# Tuning an antibody Fv against an Acinetobacter ribosome silencing factor

The starting design is a 233-residue antibody Fv set against a strand and a neighboring helix of Acinetobacter ribosome silencing factor. Every structure and binding outcome here comes from prediction, and none from experiment.

The target sequence, possibly a single domain: MQAITKKQLLELVNAEVDKLIEDDETLVISDVKQEGHIFVFYADDLLNNPERIILAQEIIEKVEPLFRGKYILID

The starting Fv: VH: QVQLVQSGAEVKKPGASVKVSCKVSGYTIKDFNTHWVRQAPGKGLEWMGGFDPDDGEAIYAQKFQGRVTMTEDTSTDTAYMELSSLRSEDTAVYYCATELSNPYLKSDIDPWGRGTLVTVSS VL: QSALTQPPSASGSPGQSVTISCTGTSSDVGNLKGVSWYQQHPGKAPKLMIYEDFRRPSGVPDRFSGSKSGNTASLTVSGLQAEDEADYYCSSKLDDSIARVFGTGTKVTVL

Folding the sequences together gives this model.
């Protein structure tokens, strides 16, 4: 497993998110923490917009597995 | 267009039961936990319980254990809360609300239905 | 599980700050599972303002902030505006289940 900062991980995660969103949509993952062997993400901008929360959840379910087990957060 | 549409106001006598419905749209009800919270006139919010569709079971606040049943019908995307042996202190607005969370993207209880007024009077 | 303790009221003039406390126990506020804050205007459903102790949903102004220390959580409303006059409730997750407990509520008045 590779050590990574939160800032570095979020840059990689948002790059993957950008591949999956439509051109007229925006989604930015703003925070992450590591809980055991999985990552838990936060997109605070979305919580008063349920349709965007559901979209974000669908996208993150595809993105998180690309990172689990490969990195350890150091901060 | 996520929406929670609750059944209309009810007037009941002491000792009766009430069943409040909450039809969701914009998502499949089996994907998220549904919560029931009530508020007596001029009083605070009181968590009554919630339904976990993954195991098909409800968890109730101790105060309501034995009097409340929370169920879901996935074919109609509708949640139900039934409260029995009604008393005058059960007069309240009853809210359904959704916890739009999954293991990888956390949130909390949002959005909420508009509430259903249940009045218990002699 | 007992309701979390909040002051019954708080007030401030426009532009000032108001801080609301929410006190529980190690079984709730202190269990590190997360505290949320809800705003409720008369006749309306509650609206989520803060979750996971300090996180602000989209559309919630940055003048709303949350914090937690030990068994006490706090909501601070800075730059107080007339529309901030409402009832405020904290809530705590109780464990890894769906269970919650709400606070007793605080009426905020803008003078």
């Amino acid at each position: 497993m590779q050590a990574i900062t939160k800032k570095q991980l979020l840059e990689l995660v948002n790059a993957e998110v950008d591949k999956l969103i439509e051109d007229d949509e925006t989604l930015v993952i703003s925070d992450v923490k590591q809980e055991g062997h999985i990552f838990v993400f936060y997109a605070d901008d979305l919580l008063n917009n349920p349709e965007r929360i559901i979209l974000a959840q669908e996208i993150i379910e595809k993105v998180e597995p690309l990172f689990r087990g490969k990195y350890i957060l150091i901060d | 267009q996520v929406q929670l549409v609750q059944s209309g106001a009810e007037v009941k006598k002491p000792g009766a039961s009430v069943k409040v419905s909450c039809k969701v749209s914009g998502y499949t009800i089996k994907d998220f936990n549904t919560h029931w919270v009530r508020q007596a006139p001029g009083k605070g919010l009181e968590w009554m319980g919630g339904f976990d569709p993954d195991d098909g079971e409800a968890i109730y606040a101790q105060k309501f254990q034995g009097r409340v049943t929370m169920t879901e019908d996935t074919s109609t995307d509708t949640a139900y809360m039934e409260l029995s042996s009604l008393r005058s202190e059960d007069t309240a607005v009853y809210y359904c609300a959704t916890e739009l969370s999954n293991p990888y993207l956390k949130s909390d209880i949002d959005p909420w239905g508009r509430g259903t007024l249940v009045t218990v009077s002699s | 599980q007992s309701a979390l303790t909040q002051p019954p009221s708080a007030s401030g003039s426009p532009g000032q700050s108001v801080t609301i406390s929410c006190t529980g126990t190690s079984s709730d506020v202190g269990n590190l599972k997360g505290v949320s804050w809800y705003q409720q205007h008369p006749g309306k459903a509650p609206k989520l303002m803060i979750y996971e102790d300090f996180r602000r949903p989209s559309g919630v102004p940055d003048r709303f902030s949350g914090s937690k220390s030990g068994n006490t959580a706090s909501l601070t409303v800075s730059g107080l505006q007339a529309e901030d006059e409402a009832d405020y409730y904290c809530s705590s997750k109780l464990d890894d289940s769906i269970a919650r407990v709400f606070g007793t509520g605080t009426k905020v008045t803008v003078l």

Numbering is sequential along each chain, rather than by an antibody scheme. CDR-H3 bridges strand and helix: VH Tyr104 makes a backbone hydrogen bond with target Phe41, while VH Leu100, Asn102 and Leu105 meet the helix. VH Val2 and Tyr27 cover target Pro50 and Ile54. CDR-L2 and framework residue VL Tyr51 gather around target Tyr42 and the loop beyond it.

1. The first mutant is VL p.Arg55His, in CDR-L2, where arginine forms a salt bridge with target Asp31 and packs against target Tyr42. When it is introduced, predicted binding improves greatly. Histidine hydrogen-bonds to Asp31 and keeps the packing, and VH Lys106 gains a salt bridge to target Glu35. A compact ring may suit the site, though the contacts hardly explain so large a gain. This becomes the running best.

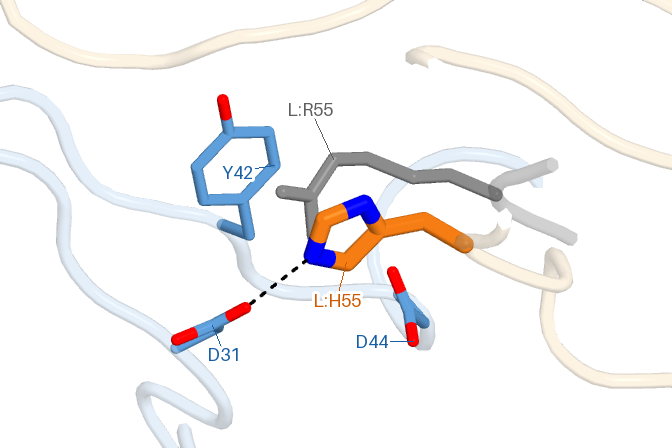
VL p.Arg55His beside target Asp31, Tyr42 and Asp44, with the old side chain gray, the new one orange and target residues blue. Each close-up shows one of several predicted models, with close polar atoms joined by dashes; the discussion ignores those that don't recur across predictions.

2. VH p.Asp31Gln changes a CDR-H1 residue that grazes target Gln57, while VL p.Glu52Pro replaces a salt bridge to target Lys33 and a hydrogen bond to target Tyr42. The pair's predicted binding is about on par with the running best, and neither is kept. Glutamine stays peripheral and proline only brushes Tyr42, but VL Asp53 takes over the bridge to Lys33, which may compensate.

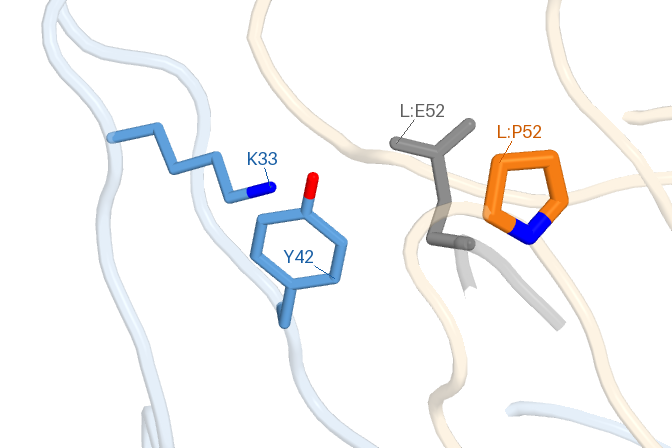
VL p.Glu52Pro near target Lys33 and Tyr42.

3. VH p.Asp31Lys reverses that peripheral charge, and VH p.Lys106Ala shortens a CDR-H3 residue touching target Glu35, Val40, Phe41 and Tyr42. With both in place, predicted binding rises sharply, giving a new running best. Lys31 still only skims target Gln57. Alanine gives up Glu35 and Val40 but retains the Tyr42 packing and the backbone hydrogen bond to Phe41. A small residue may sit more easily against the strand, although neither substitution is tested alone.

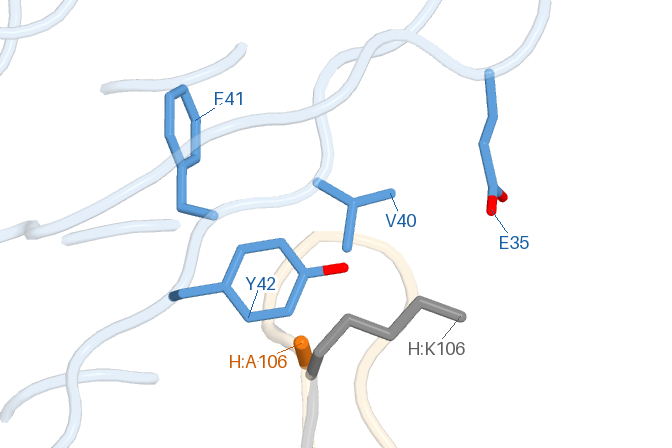
VH p.Lys106Ala near target Glu35, Val40, Phe41 and Tyr42.

4. VH p.Tyr27Trp enlarges a CDR-H1 ring resting on target Pro50 and Ile54. When it enters the running best, modelled binding holds steady. Tryptophan also reaches target Ile53, but tyrosine seems to cover this hydrophobic patch well enough, and it stays.

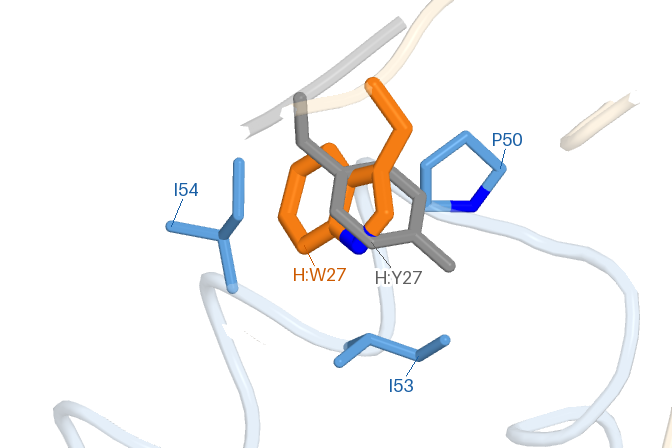
VH p.Tyr27Trp beside target Pro50, Ile53 and Ile54.

5. VH p.Leu105Gln alters a residue packed on target Leu46, Ala56, Gln57 and Ile60, and VL p.Tyr51Leu one lying on target Tyr42 and Leu47. The computed result is a large loss relative to the running best. Glutamine holds only Ile60, leucine only Tyr42, and VH Asn102 loses its hydrogen bond to target Glu61. Poorer hydrophobic packing at either site could be responsible.

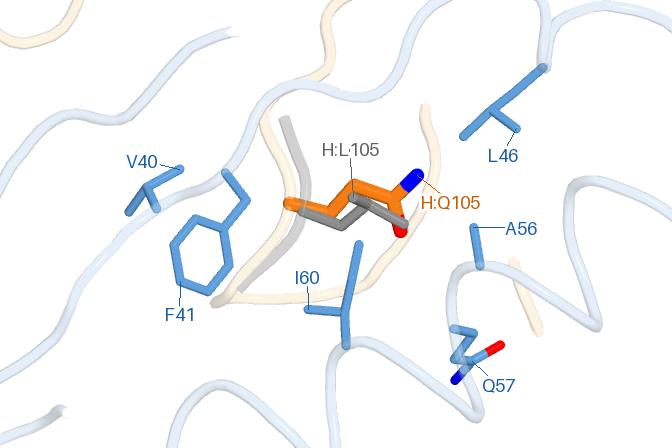
VH p.Leu105Gln among target Phe41, Leu46, Ala56, Gln57 and Ile60.

6. VH p.Lys31Ser changes the light contact with target Gln57, and VH p.Leu105Trp adds bulk between target Leu46 and the helix. With these in place, predicted binding stays about level, so neither is adopted. Serine hydrogen-bonds to Gln57. Tryptophan reaches target Leu27, Ile29, Phe41, Tyr42 and Ala43 and hydrogen-bonds to the Ala56 backbone. The pocket evidently has room, yet filling it brings this pair no advantage.

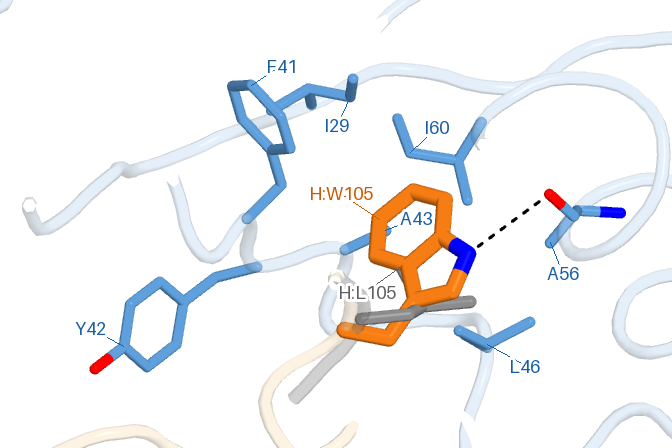
VH p.Leu105Trp among target Ile29, Phe41, Tyr42, Leu46, Ala56 and Ile60.

7. VH p.Leu100Ser replaces a CDR-H3 residue packed on target Ile53 and Gln57, and VH p.Ala106Leu enlarges the one against target Phe41 and Tyr42. When they are introduced, predicted binding declines steeply. Serine hydrogen-bonds to Gln57 but abandons Ile53. Leucine extends to target Lys33 and Val40, while VL Glu52 loses its hold on Tyr42. Lost packing, crowding or both may be the cause.

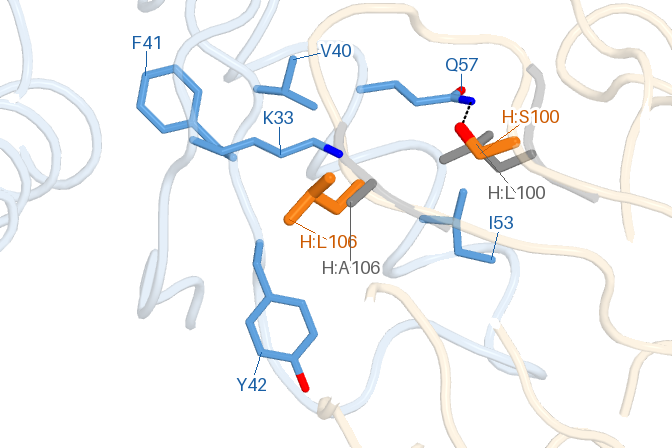
VH p.Ala106Leu and p.Leu100Ser with target Lys33, Val40, Tyr42, Ile53 and Gln57.

8. VH p.Tyr27Trp returns, over target Pro50 and Ile54, alongside VL p.Phe54Met, at a CDR-L2 position that brushes target Asp31. The prediction is near parity with the running best, which stands. Tryptophan now packs only on Pro50, and methionine remains marginal, suggesting that both sites tolerate some variation.

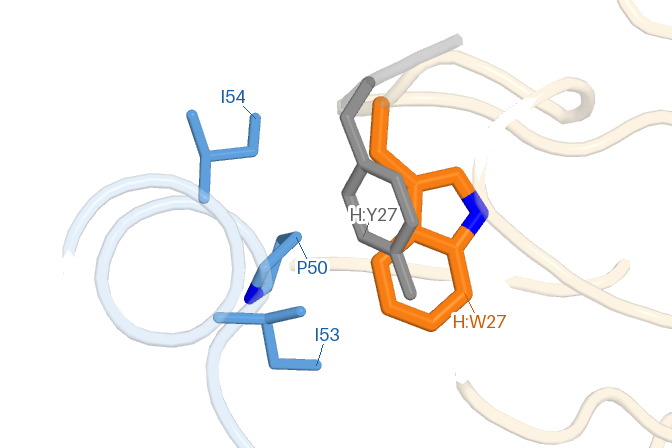
VH p.Tyr27Trp near target Pro50, Ile53 and Ile54.

9. VH p.Lys31Arg keeps the positive charge on a side chain that just reaches target Gln57. With it in place, computed binding stays level, and lysine is retained. Arginine packs on and hydrogen-bonds to Gln57 and forms a salt bridge with target Glu58. Such bonds at the rim may earn little because water competes for them.

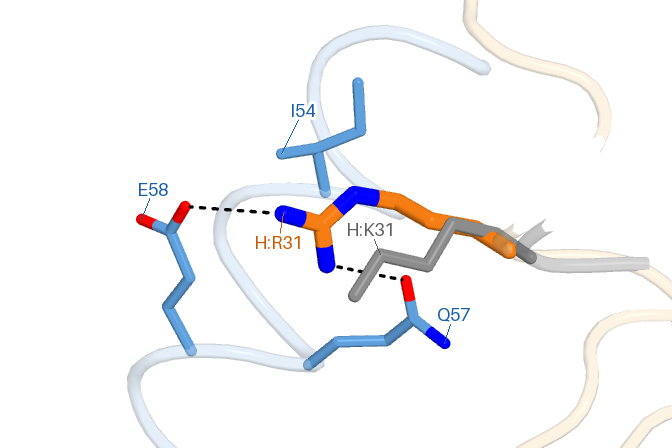
VH p.Lys31Arg beside target Ile54, Gln57 and Glu58.

10. VL p.Tyr51Arg replaces the ring on target Tyr42 and Leu47, and VL p.Phe54Asp the one skimming target Asp31. When both are introduced, predicted binding drops heavily. Arginine keeps only Tyr42, and aspartate finds no lasting partner. Losing Leu47 probably hurts, and a new negative charge near target Asp31 may add to the cost.

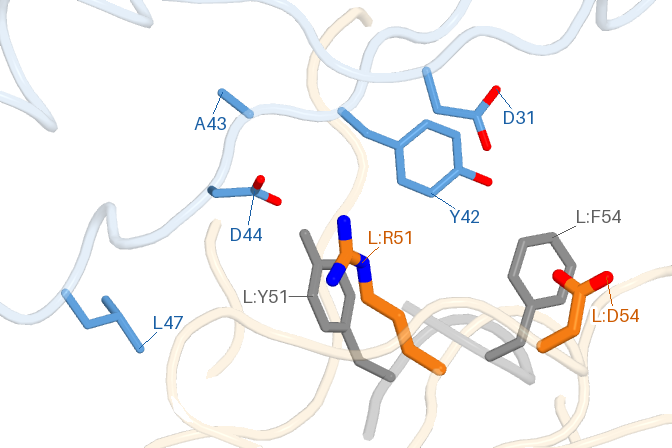
VL p.Tyr51Arg and p.Phe54Asp near target Asp31, Tyr42, Asp44 and Leu47.

11. VH p.Tyr104Phe removes the hydroxyl bonded to target Arg68, and VL p.Tyr51Gln replaces the ring on target Tyr42 and Leu47. The modelled outcome is a loss relative to the running best. Phenylalanine preserves the packing and backbone bond but lets go of Arg68. Glutamine misses Leu47, and VL Glu52 loses its hydrogen bond to Tyr42. Either substitution could account for the decline.

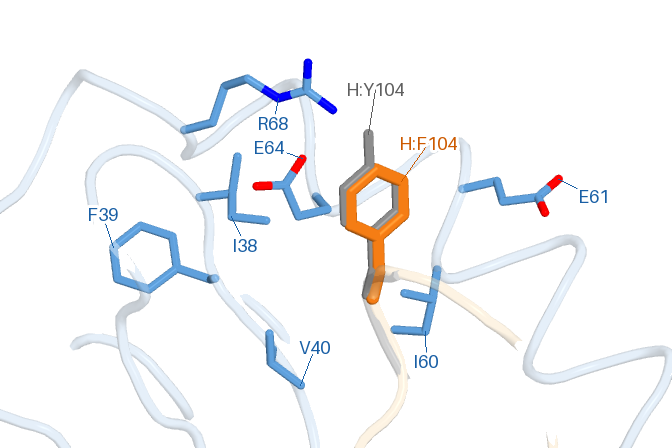
VH p.Tyr104Phe among target Ile38, Ile60, Glu61, Glu64 and Arg68.

12. VH p.Asp110Ile changes a CDR-H3 residue grazing target Leu47 and Asn48, while VL p.His55Arg reverts the histidine that meets target Asp31 and Tyr42. With both in place, predicted binding is little changed, and the running best stands. Isoleucine packs on Leu47, and arginine restores the salt bridge. The new packing may offset the reversion, or histidine may matter less in this background.

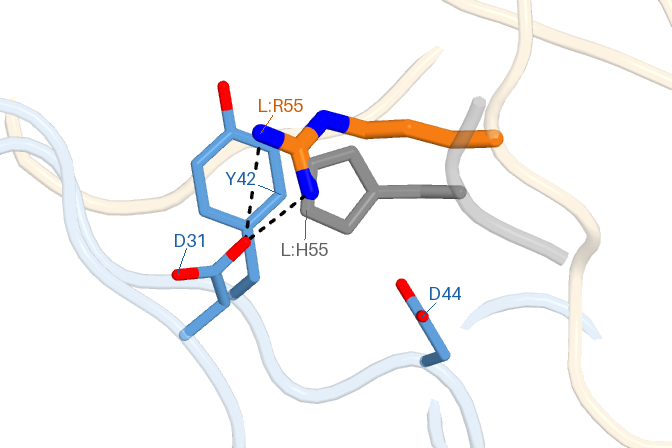
VL p.His55Arg beside target Asp31, Tyr42 and Asp44.

13. VH p.Phe32Val shrinks a CDR-H1 residue on target Ile53, and VH p.Tyr104Glu replaces the ring packed on target Ile38, Ile60, Glu61 and Glu64. When they are introduced, computed binding declines. Valine loses contact. Glutamate forms a salt bridge with target Arg68 but leaves both isoleucines and sits near the like charge of Glu64, probably a poor trade.

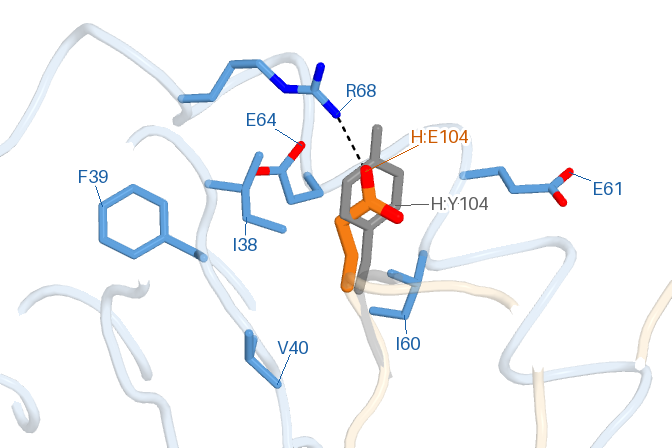
VH p.Tyr104Glu among target Ile38, Ile60, Glu64 and Arg68.

14. VH p.Phe32Met, over target Ile53, is paired with VH p.Ala106Leu, against target Phe41 and Tyr42. The predicted result is a large loss. Methionine makes no sustained contact, while leucine again reaches target Lys33 and Val40. Both mutants with VH Leu106 fare badly, hinting that it fits poorly, but both also give up a contact with Ile53.

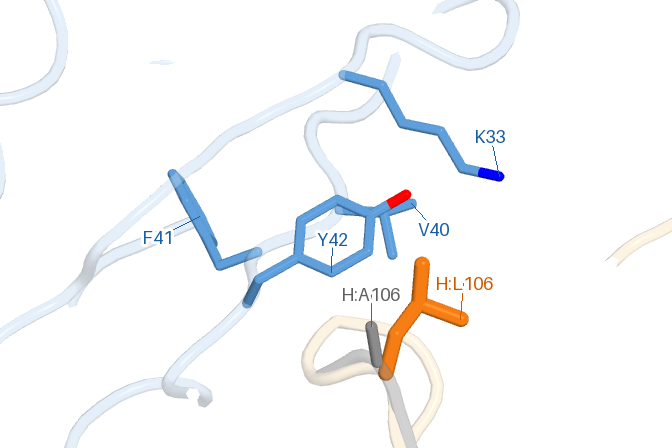
VH p.Ala106Leu near target Lys33, Val40, Phe41 and Tyr42.

15. VL p.Glu52Tyr replaces the polar partner of target Lys33 and Tyr42, and VL p.Arg56Leu a CDR-L2 residue just touching target Asp44. With these in place, predicted binding falls. Tyrosine packs on Lys33 and Tyr42 without the polar bonds, and leucine loses touch. Unlike in mutant 2, no neighbor picks up the salt bridge, which may explain the difference.

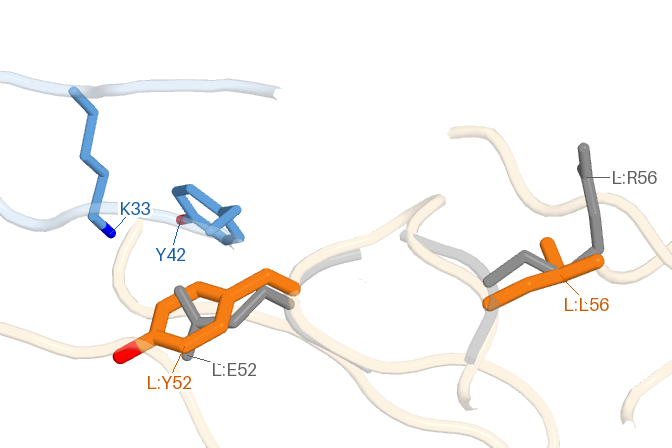
VL p.Glu52Tyr and p.Arg56Leu with target Lys33 and Tyr42.

16. VH p.Lys31Arg, at the edge of target Gln57, joins VL p.Tyr51Asn, over target Tyr42 and Leu47. When both are introduced, modelled binding declines. Arginine again bonds to Gln57, asparagine has no stable contact, and VL Pro57 slips off Leu47. Since the arginine alone is neutral, losing the tyrosine is the likely cause.

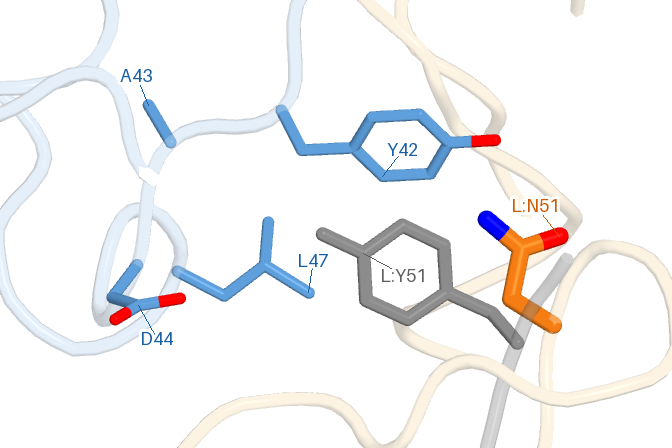
VL p.Tyr51Asn near target Tyr42, Ala43, Asp44 and Leu47.

17. VH p.Leu105Ile reshapes the residue on target Leu46, Ala56, Gln57 and Ile60, and VL p.Pro57Val changes a CDR-L2 residue on target Leu47. The predicted result is a gain over the running best, and both are kept. Isoleucine holds the helix but drops Leu46, valine only brushes Leu47 and Asn48, and VH Tyr104 leaves Ile60. These sparser contacts do not explain the gain, and neither substitution can be credited alone.

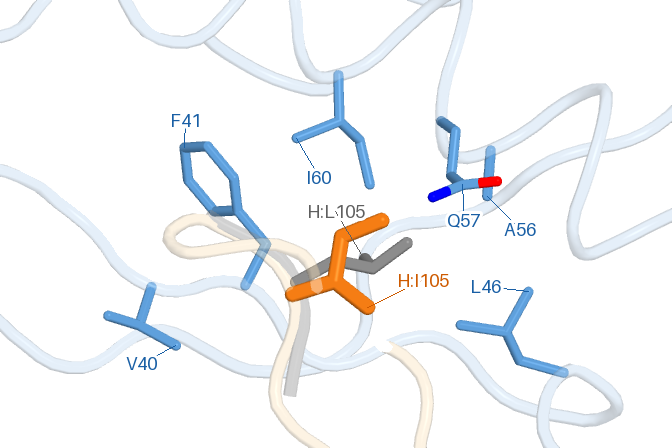
VH p.Leu105Ile among target Leu46, Ala56, Gln57 and Ile60.

Mutant 17 is the overall best, with a confidently modelled interface and far better predicted binding than the start. It carries VH p.Asp31Lys, p.Leu105Ile and p.Lys106Ala, plus VL p.Arg55His and p.Pro57Val.

Its sequence: VH: QVQLVQSGAEVKKPGASVKVSCKVSGYTIKKFNTHWVRQAPGKGLEWMGGFDPDDGEAIYAQKFQGRVTMTEDTSTDTAYMELSSLRSEDTAVYYCATELSNPYIASDIDPWGRGTLVTVSS VL: QSALTQPPSASGSPGQSVTISCTGTSSDVGNLKGVSWYQQHPGKAPKLMIYEDFHRVSGVPDRFSGSKSGNTASLTVSGLQAEDEADYYCSSKLDDSIARVFGTGTKVTVL

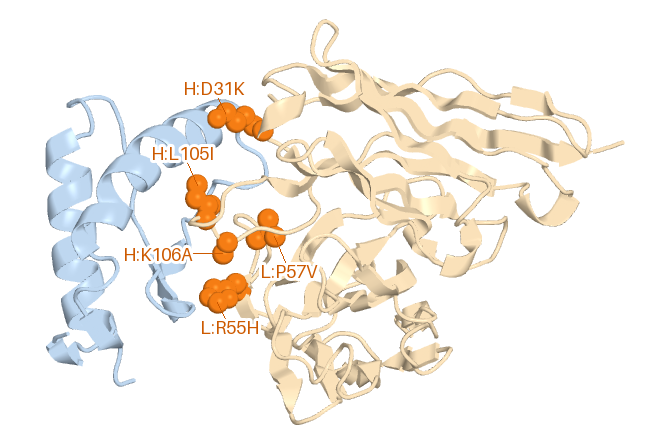
The final complex, with the target pale blue, the Fv pale orange and side chains that differ from the start as orange spheres.

The predictions favor a CDR-H3 that hydrogen-bonds to the backbone of target Phe41 from VH 104 and 106, with tyrosine at 104 reaching target Ile38, Glu64 and Arg68, and a small alanine at 106. Along the helix they favor hydrophobic side chains: isoleucine at VH 105 against target Ala56 and Ile60, VH Leu100 and Phe32 over target Ile53, and an aromatic ring at VH 27. VH Asn102 adds a hydrogen bond to target Glu61.

Around target Tyr42, they favor VL Tyr51 reaching Leu47, an acidic partner for Lys33 such as VL Glu52, and VL His55 beside Asp31, though histidine's advantage may depend on context. Judging from paired substitutions, they argue against replacing VL Tyr51, putting leucine at VH 106, glutamate at VH 104 or glutamine at VH 105, and uncovering target Ile53. Extra contacts from tryptophan at VH 27 or arginine at VH 31 bring no predicted gain.